Mutating a minibinder against Hsp20

A tyrosine on a strand of Hsp20, a heat-shock protein from Desulfobacterales, marks the site considered here. Hydrophobic residues flank it along the chain, and positively charged side chains lie nearby.

The target sequence, which may be one domain of the protein: MFRIAEQKWKPQMDMYETPDEIIIMGEIAGVNKEDLELEISSKAVKVQGNRTQFPRIDNAKYRLAEIQYGKFERILYLPSPIDPEVVSASYTNGFLQVRLAKLKLDKTFKVPITEE

The starting binder, a helical design of 67 residues: SKFEEVKKLYEEYLKEYEGDEEIVEELKDLFENLETLYYNSPNGDEIAEIFKEYFKEIVEEYKEENQ

Backbone model:
Amino acid sequence: MFRIAEQKWKPQMDMYETPDEIIIMGEIAGVNKEDLELEISSKAVKVQGNRTQFPRIDNAKYRLAEIQYGKFERILYLPSPIDPEVVSASYTNGFLQVRLAKLKLDKTFKVPITEE
Amino acid sequence: SKFEEVKKLYEEYLKEYEGDEEIVEELKDLFENLETLYYNSPNGDEIAEIFKEYFKEIVEEYKEENQ
């Protein structure tokens, strides 16, 4: 064996951006909420956890094995800085939704020019 | 373009760290992240500028861990 065996599978992710938010949707079915971990910074979101394989089926042989089990990790770098204190996350029907508030950017003001 | 500037930096890093599977995988993931955002966003050049710094940060952290 010519490579290190420990690999983490990568959940499929979508990222949406609105004027005020960045929204991440992760497809991570079959995970207990307690086994999901989020780490959020102003620059990135890290999703990690473990998907436990179902109990062994006696006298069964695999014919197709596409489901990934075990540890997973995904790091997504963000297209805009966010406030890591203004975040929410939910996990419903196997989908993780993370909503991230963008940092308020500089406001643009017209500067009046006066004559003296 | 800013994307082509970042792509050049990415390609230089891939060449510099060829054979180191861990950092090469991180660089490829970051570039795929950038590509998706760049082509699906009207402000792609601003995103590329931000990601240029992410590339540098990943490489700098790698160097510090391997000193």

Every structure here is modelled, and each effect on binding comes from a calculated assessment of the interface, not from a measurement.

At the start, binder L30 on helix 2 and F51, Y54 and I58 on helix 3 gather around that tyrosine, target Y77. Binder L37 and I47 rest against target P79. Salt bridges join binder E25 and D29 to target K10, and binder E57 to target K43. Each step mutates the parent, meaning the best binder so far.

1. What does S1D/N33Q do to the starting design? It brings a predicted gain and becomes the parent. On helix 2, binder N33 hydrogen-bonds to the backbone of target Y77. The longer glutamine keeps that bond, reaches the backbone of target I75 and lies against L76, while binder D29 gains a salt bridge to target R74. Position 1, in a loop, has no lasting contact before or after, so Q33 is the likelier cause, though it is not tested alone.

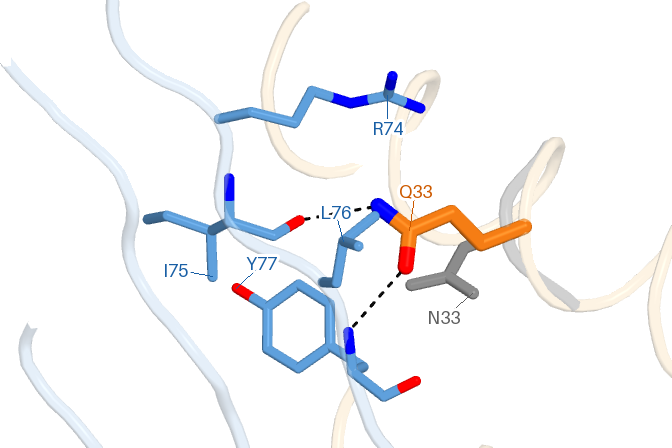
N33Q beside target R74, I75, L76 and Y77, with the old side chain gray, the new one orange and target residues blue. Throughout, dashed lines are the polar contacts of just the one model drawn; some don't hold up in repeat predictions, and the text doesn't count them.

2. How does I23L/E26H, on helix 2, compare with the parent? It scores far below and is dropped. Neither original residue has a steady hold on the target, and the variant cannot be placed reliably, so the contacts do not explain the loss.

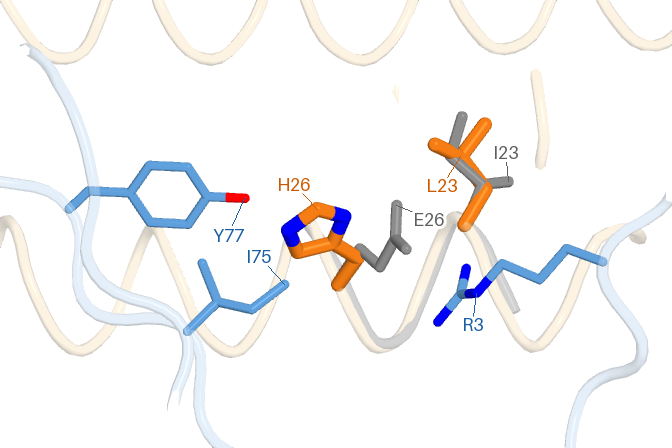
E26H/I23L overlaid on the parent's pose, near target R3, I75 and Y77.

3. What follows from Q33M/I50F/E57K/I58V? Predicted binding is much weaker, with no dependable model of the complex. Methionine lacks the amide with which binder Q33 bonds to the target backbone, and E57K puts a positive charge where helix 3 pairs with target K43. Either could be costly, but the size changes at binder I50, beside target L78 and P79, and at binder I58, against target Y77, may also contribute.

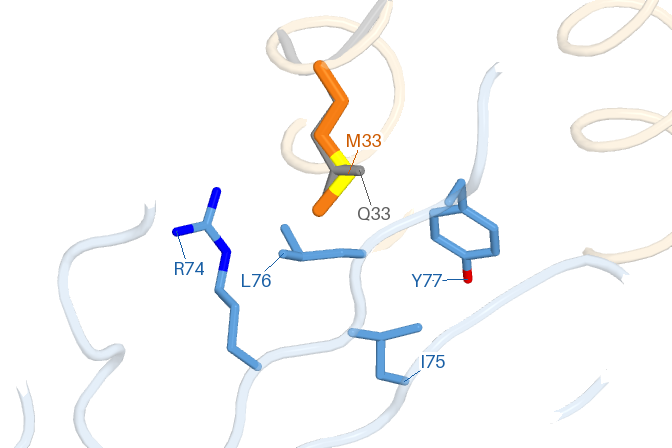
Q33M overlaid on the parent's pose, with target R74, I75, L76 and Y77.

4. What is the effect of Y54R, on helix 3? This mutation alone causes a large predicted loss and leaves the binder's placement uncertain. Binder Y54 lies against target K43 and Y77 and hydrogen-bonds to the backbone of L78. Arginine probably cannot reproduce the ring's fit, and it brings a positive charge toward the lysine.

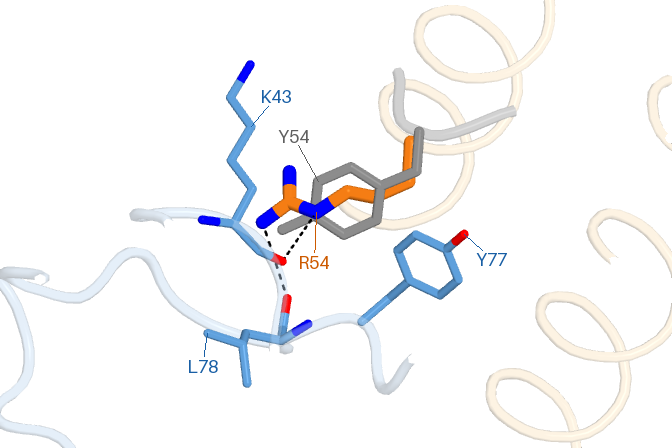
Y54R with target K43, Y77 and L78.

5. How does E22N/E25Q/I47M/Y54T fare? It scores far below the parent, and no trustworthy complex emerges. Threonine is probably too short to span the contacts of binder Y54. E25Q also removes a charge paired with target K10, and I47M reshapes a contact with target P79, so the blame cannot be assigned. Binder E22 has no stable contact to lose.

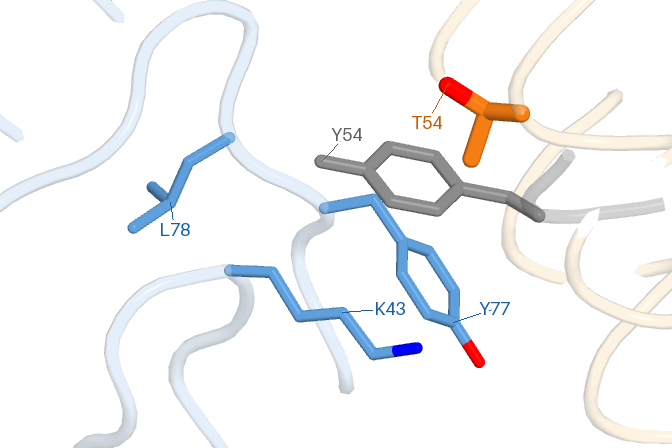
Y54T with target K43, Y77 and L78.

6. What happens with E22Q/I50V? Predicted binding is weaker, and the parent stays. Binder position 22 remains out of steady contact, and valine at 50 only grazes target L78 and P79, as isoleucine does. Elsewhere, binder D29 loses its salt bridge to target K10, which suggests an indirect effect of one or both mutations.

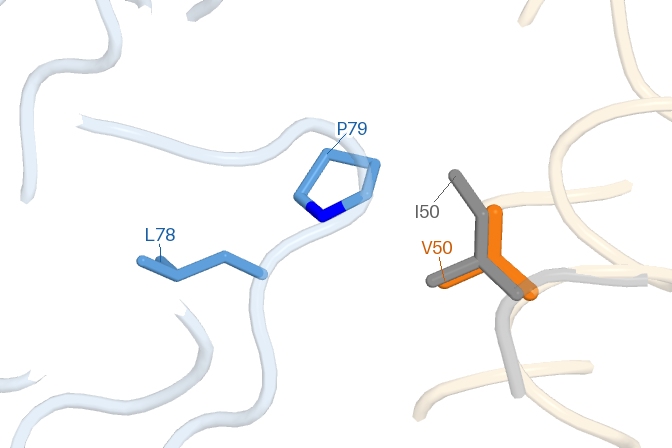
I50V with target L78 and P79.

7. Where does E22D/E25L/L30A/Q33R, all on helix 2, leave the design? It suffers a large predicted loss, with no reliable bound arrangement. Leucine at 25 cannot form the salt bridge to target K10, and alanine at 30 offers target Y77 much less surface. Arginine replaces the backbone-bonding Q33 and may be repelled by target R74. Any of these seems likelier to matter than the conservative E22D.

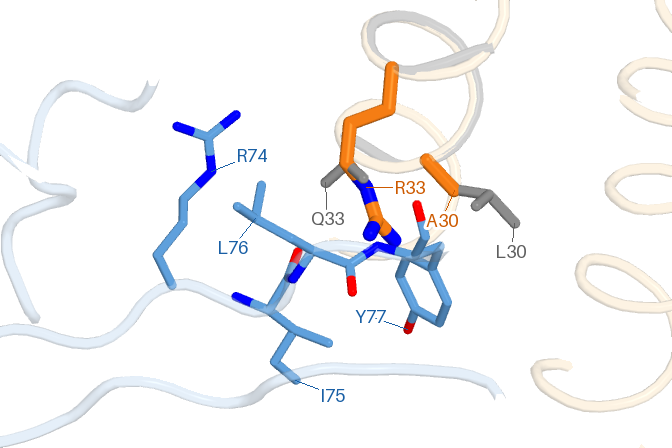
Q33R/L30A overlaid on the parent's pose, with target R74, I75, L76 and Y77.

8. What comes of E21P/E25D/E26H/L34F, also on helix 2? It scores above the parent and replaces it. Binder H26 hydrogen-bonds to target Y77, where E26 has no steady partner. Binder D25 keeps the salt bridge to target K10, while D29 trades its own bridge to that lysine for a packing contact. Positions 21 and 34 stay off the interface. The new hydrogen bond plausibly helps, yet E26H is also part of the loss in step 2, so the accompanying mutations matter.

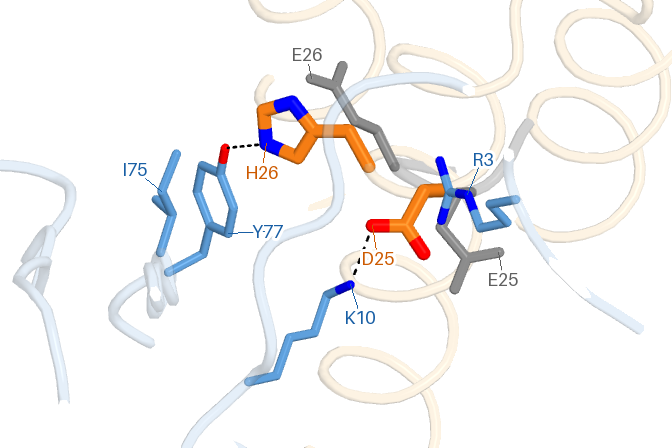
E26H/E25D with target R3, K10, I75 and Y77.

9. How does the new parent respond to H26V/L37G/I47L/Y54Q? Predicted binding becomes far weaker, and the modelled placement is unreliable. Valine cannot keep the hydrogen bond from binder H26 to target Y77, and glutamine removes the ring at 54. Against target P79, binder position 37 loses its side chain and 47 changes shape. Glycine may also loosen helix 2.

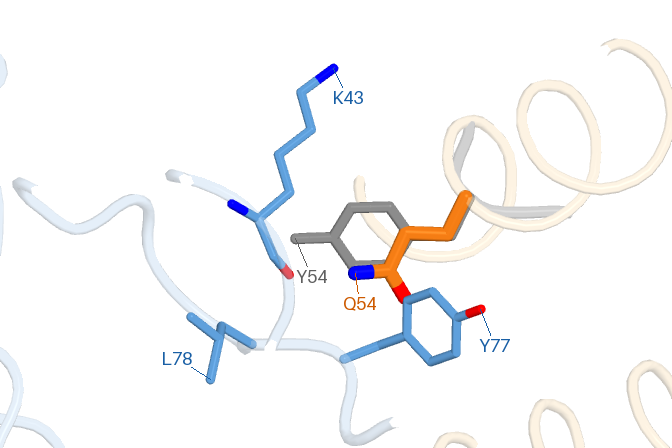
Y54Q overlaid on the parent's pose, with target K43, Y77 and L78.

10. What does E22Q/D29Q/Q33L/I50Y bring? The result is a large predicted loss, without a credible complex. A leucine side chain cannot hydrogen-bond to the target backbone as binder Q33 does, and D29Q neutralizes a partner of target R74. Tyrosine at 50 may crowd target L78 and P79, while position 22 has no lasting contact to give up. These effects cannot be separated.

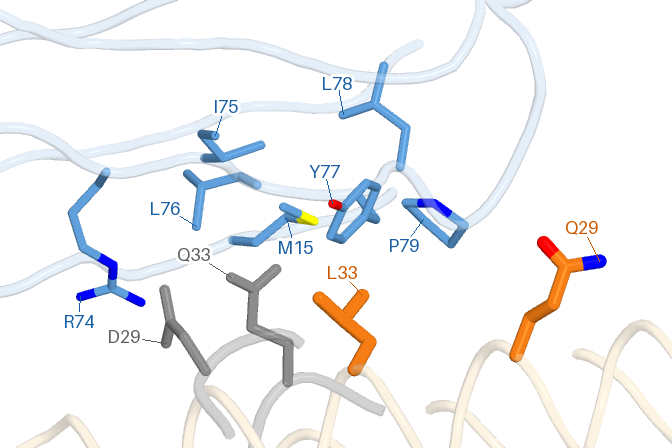
Q33L/D29Q with target M15 and R74 through P79.

11. How does E22L/L30W/I50M/F51Y score? It falls far below the parent and cannot be positioned with confidence. Binder L30 and F51 both sit against target Y77, whereas I50 is marginal and E22 has no stable partner. A bulky tryptophan and an added hydroxyl may disturb a close fit around the target ring, although neither is tested alone.

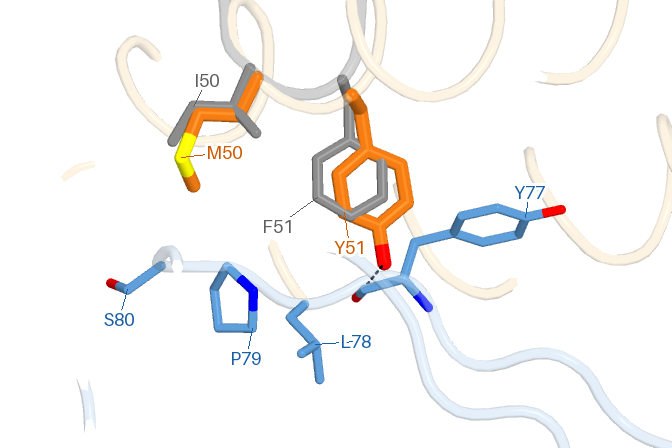
I50M/F51Y with target Y77, L78, P79 and S80.

12. What does P21Q do on its own? It gives a predicted loss, so proline stays. Neither residue engages the target steadily, but the salt bridge from binder D25 to target K10 disappears. Proline restricts the backbone, and early in helix 2 it may help to position the short aspartate a turn away.

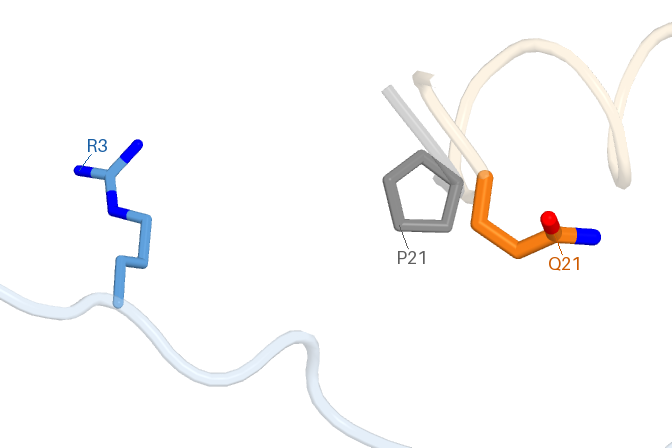
P21Q with target R3.

13. What does L37M, on helix 2, change? Predicted binding is stronger, and the mutation is carried forward. Binder L37 touches target P79; methionine keeps that contact and also meets target M15. Its longer, flexible side chain probably covers more of this hydrophobic patch than branched leucine can.

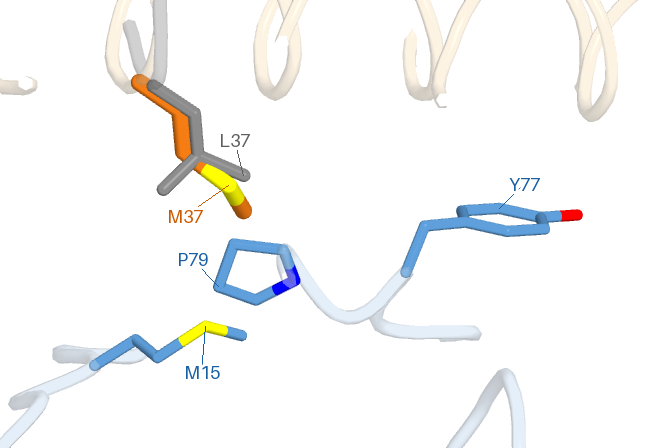
L37M with target M15, Y77 and P79.

14. How does E46K/I58V, on helix 3, compare? It scores above the parent and takes its place. Valine at 58 rests on target Y77, as isoleucine does, and position 46 has no persistent contact with either charge. The contacts do not explain the gain, but they show that V58, also present in step 3, can fit this interface.

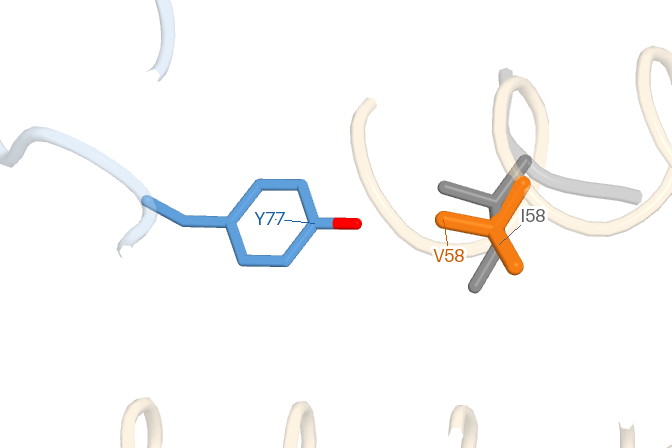
I58V with target Y77.

15. What is the outcome of E22Y/E32R, on helix 2? Predicted binding is about the same, and the parent is kept. In this parent, binder E22 brushes target A5 and binder E32 forms a salt bridge with target R74. Tyrosine settles more fully against A5, while arginine replaces the bridge with neighboring positive charges. The effects might cancel, or both might be small.

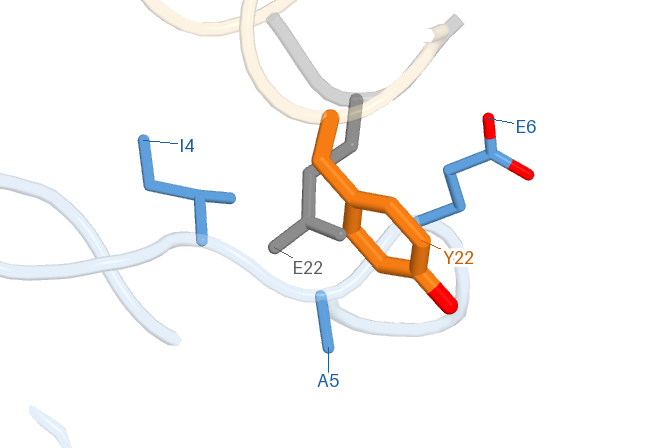
E22Y with target I4, A5 and E6.

16. What happens with K8Q/E32R? It scores roughly level with the parent and is not adopted. Position 8, on helix 1, is off the interface in both forms, and binder R32 again sits near target R74. Together with step 15, this suggests that the E32 salt bridge contributes little, and that the extra packing of Y22 adds little too.

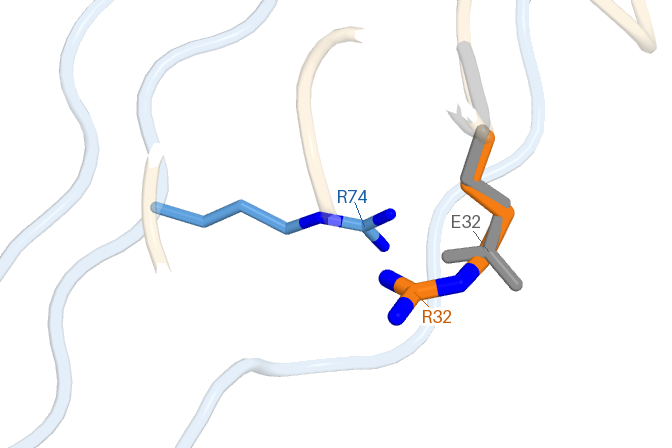
E32R with target R74.

17. What results from D25N/H26T/M37E/E57A? There is a large predicted loss, and the complex is no longer modelled reliably. D25N and E57A remove the charges paired with target K10 and K43, and threonine may be too short to bond to target Y77 as binder H26 does. M37E puts a charge at the hydrophobic patch of target M15 and P79. Each is a plausible cause.

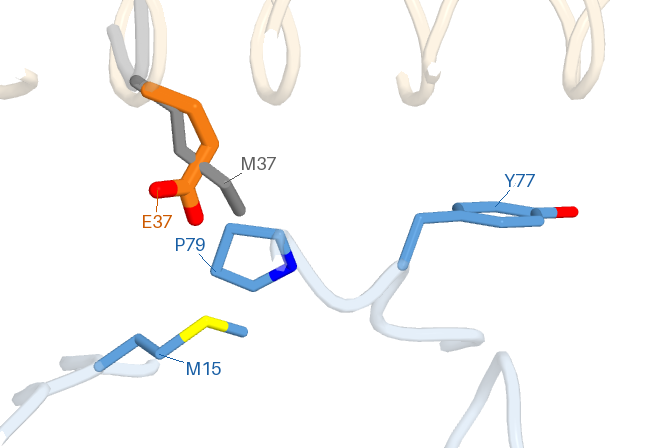
M37E overlaid on the parent's pose, with target M15, Y77 and P79.

The best design is the one from step 14, carrying S1D/E21P/E25D/E26H/N33Q/L34F/L37M/E46K/I58V. It scores far above the start, and its interface is predicted with confidence.

Its sequence: DKFEEVKKLYEEYLKEYEGDPEIVDHLKDLFEQFETMYYNSPNGDKIAEIFKEYFKEVVEEYKEENQ

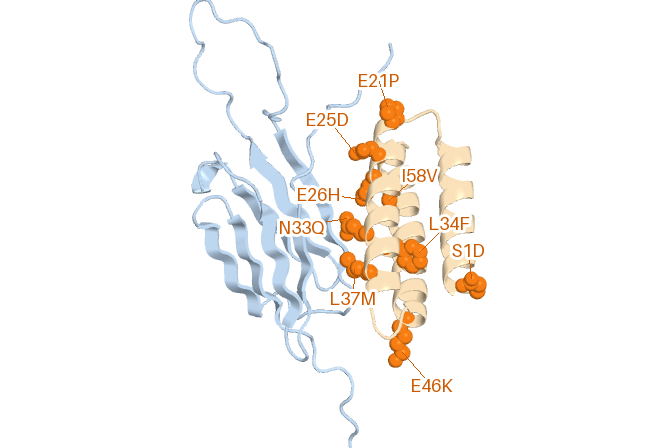
The whole final complex, with the target pale blue, the binder pale orange and side chains that differ from the start as orange spheres.

The predictions favor a binder that encloses target Y77 with L30, F51, Y54 and V58 and offers it a hydrogen bond from H26. They favor glutamine at binder position 33, an amide long enough to reach the backbone of target I75 and Y77. Target P79 suits hydrophobic side chains at binder positions 37 and 47, and methionine at 37, which also reaches target M15, gives the only gain traced to a single mutation.

Around this core, the favored design pairs binder D25, D29 and E57 with target K10, R74 and K43, respectively, while the charge at binder position 32 seems to matter little. Proline is preferred to glutamine at 21 despite making no steady contact.

The clearest mutation to avoid is Y54R, and every other variant lacking that tyrosine also scores far below its parent. On the less certain evidence of combined mutations, the predictions also disfavor replacing Q33 with a hydrophobic or positive residue, greatly shrinking or enlarging L30, placing glycine or an acid at 37, and removing the negative charges at 25, 29 and 57.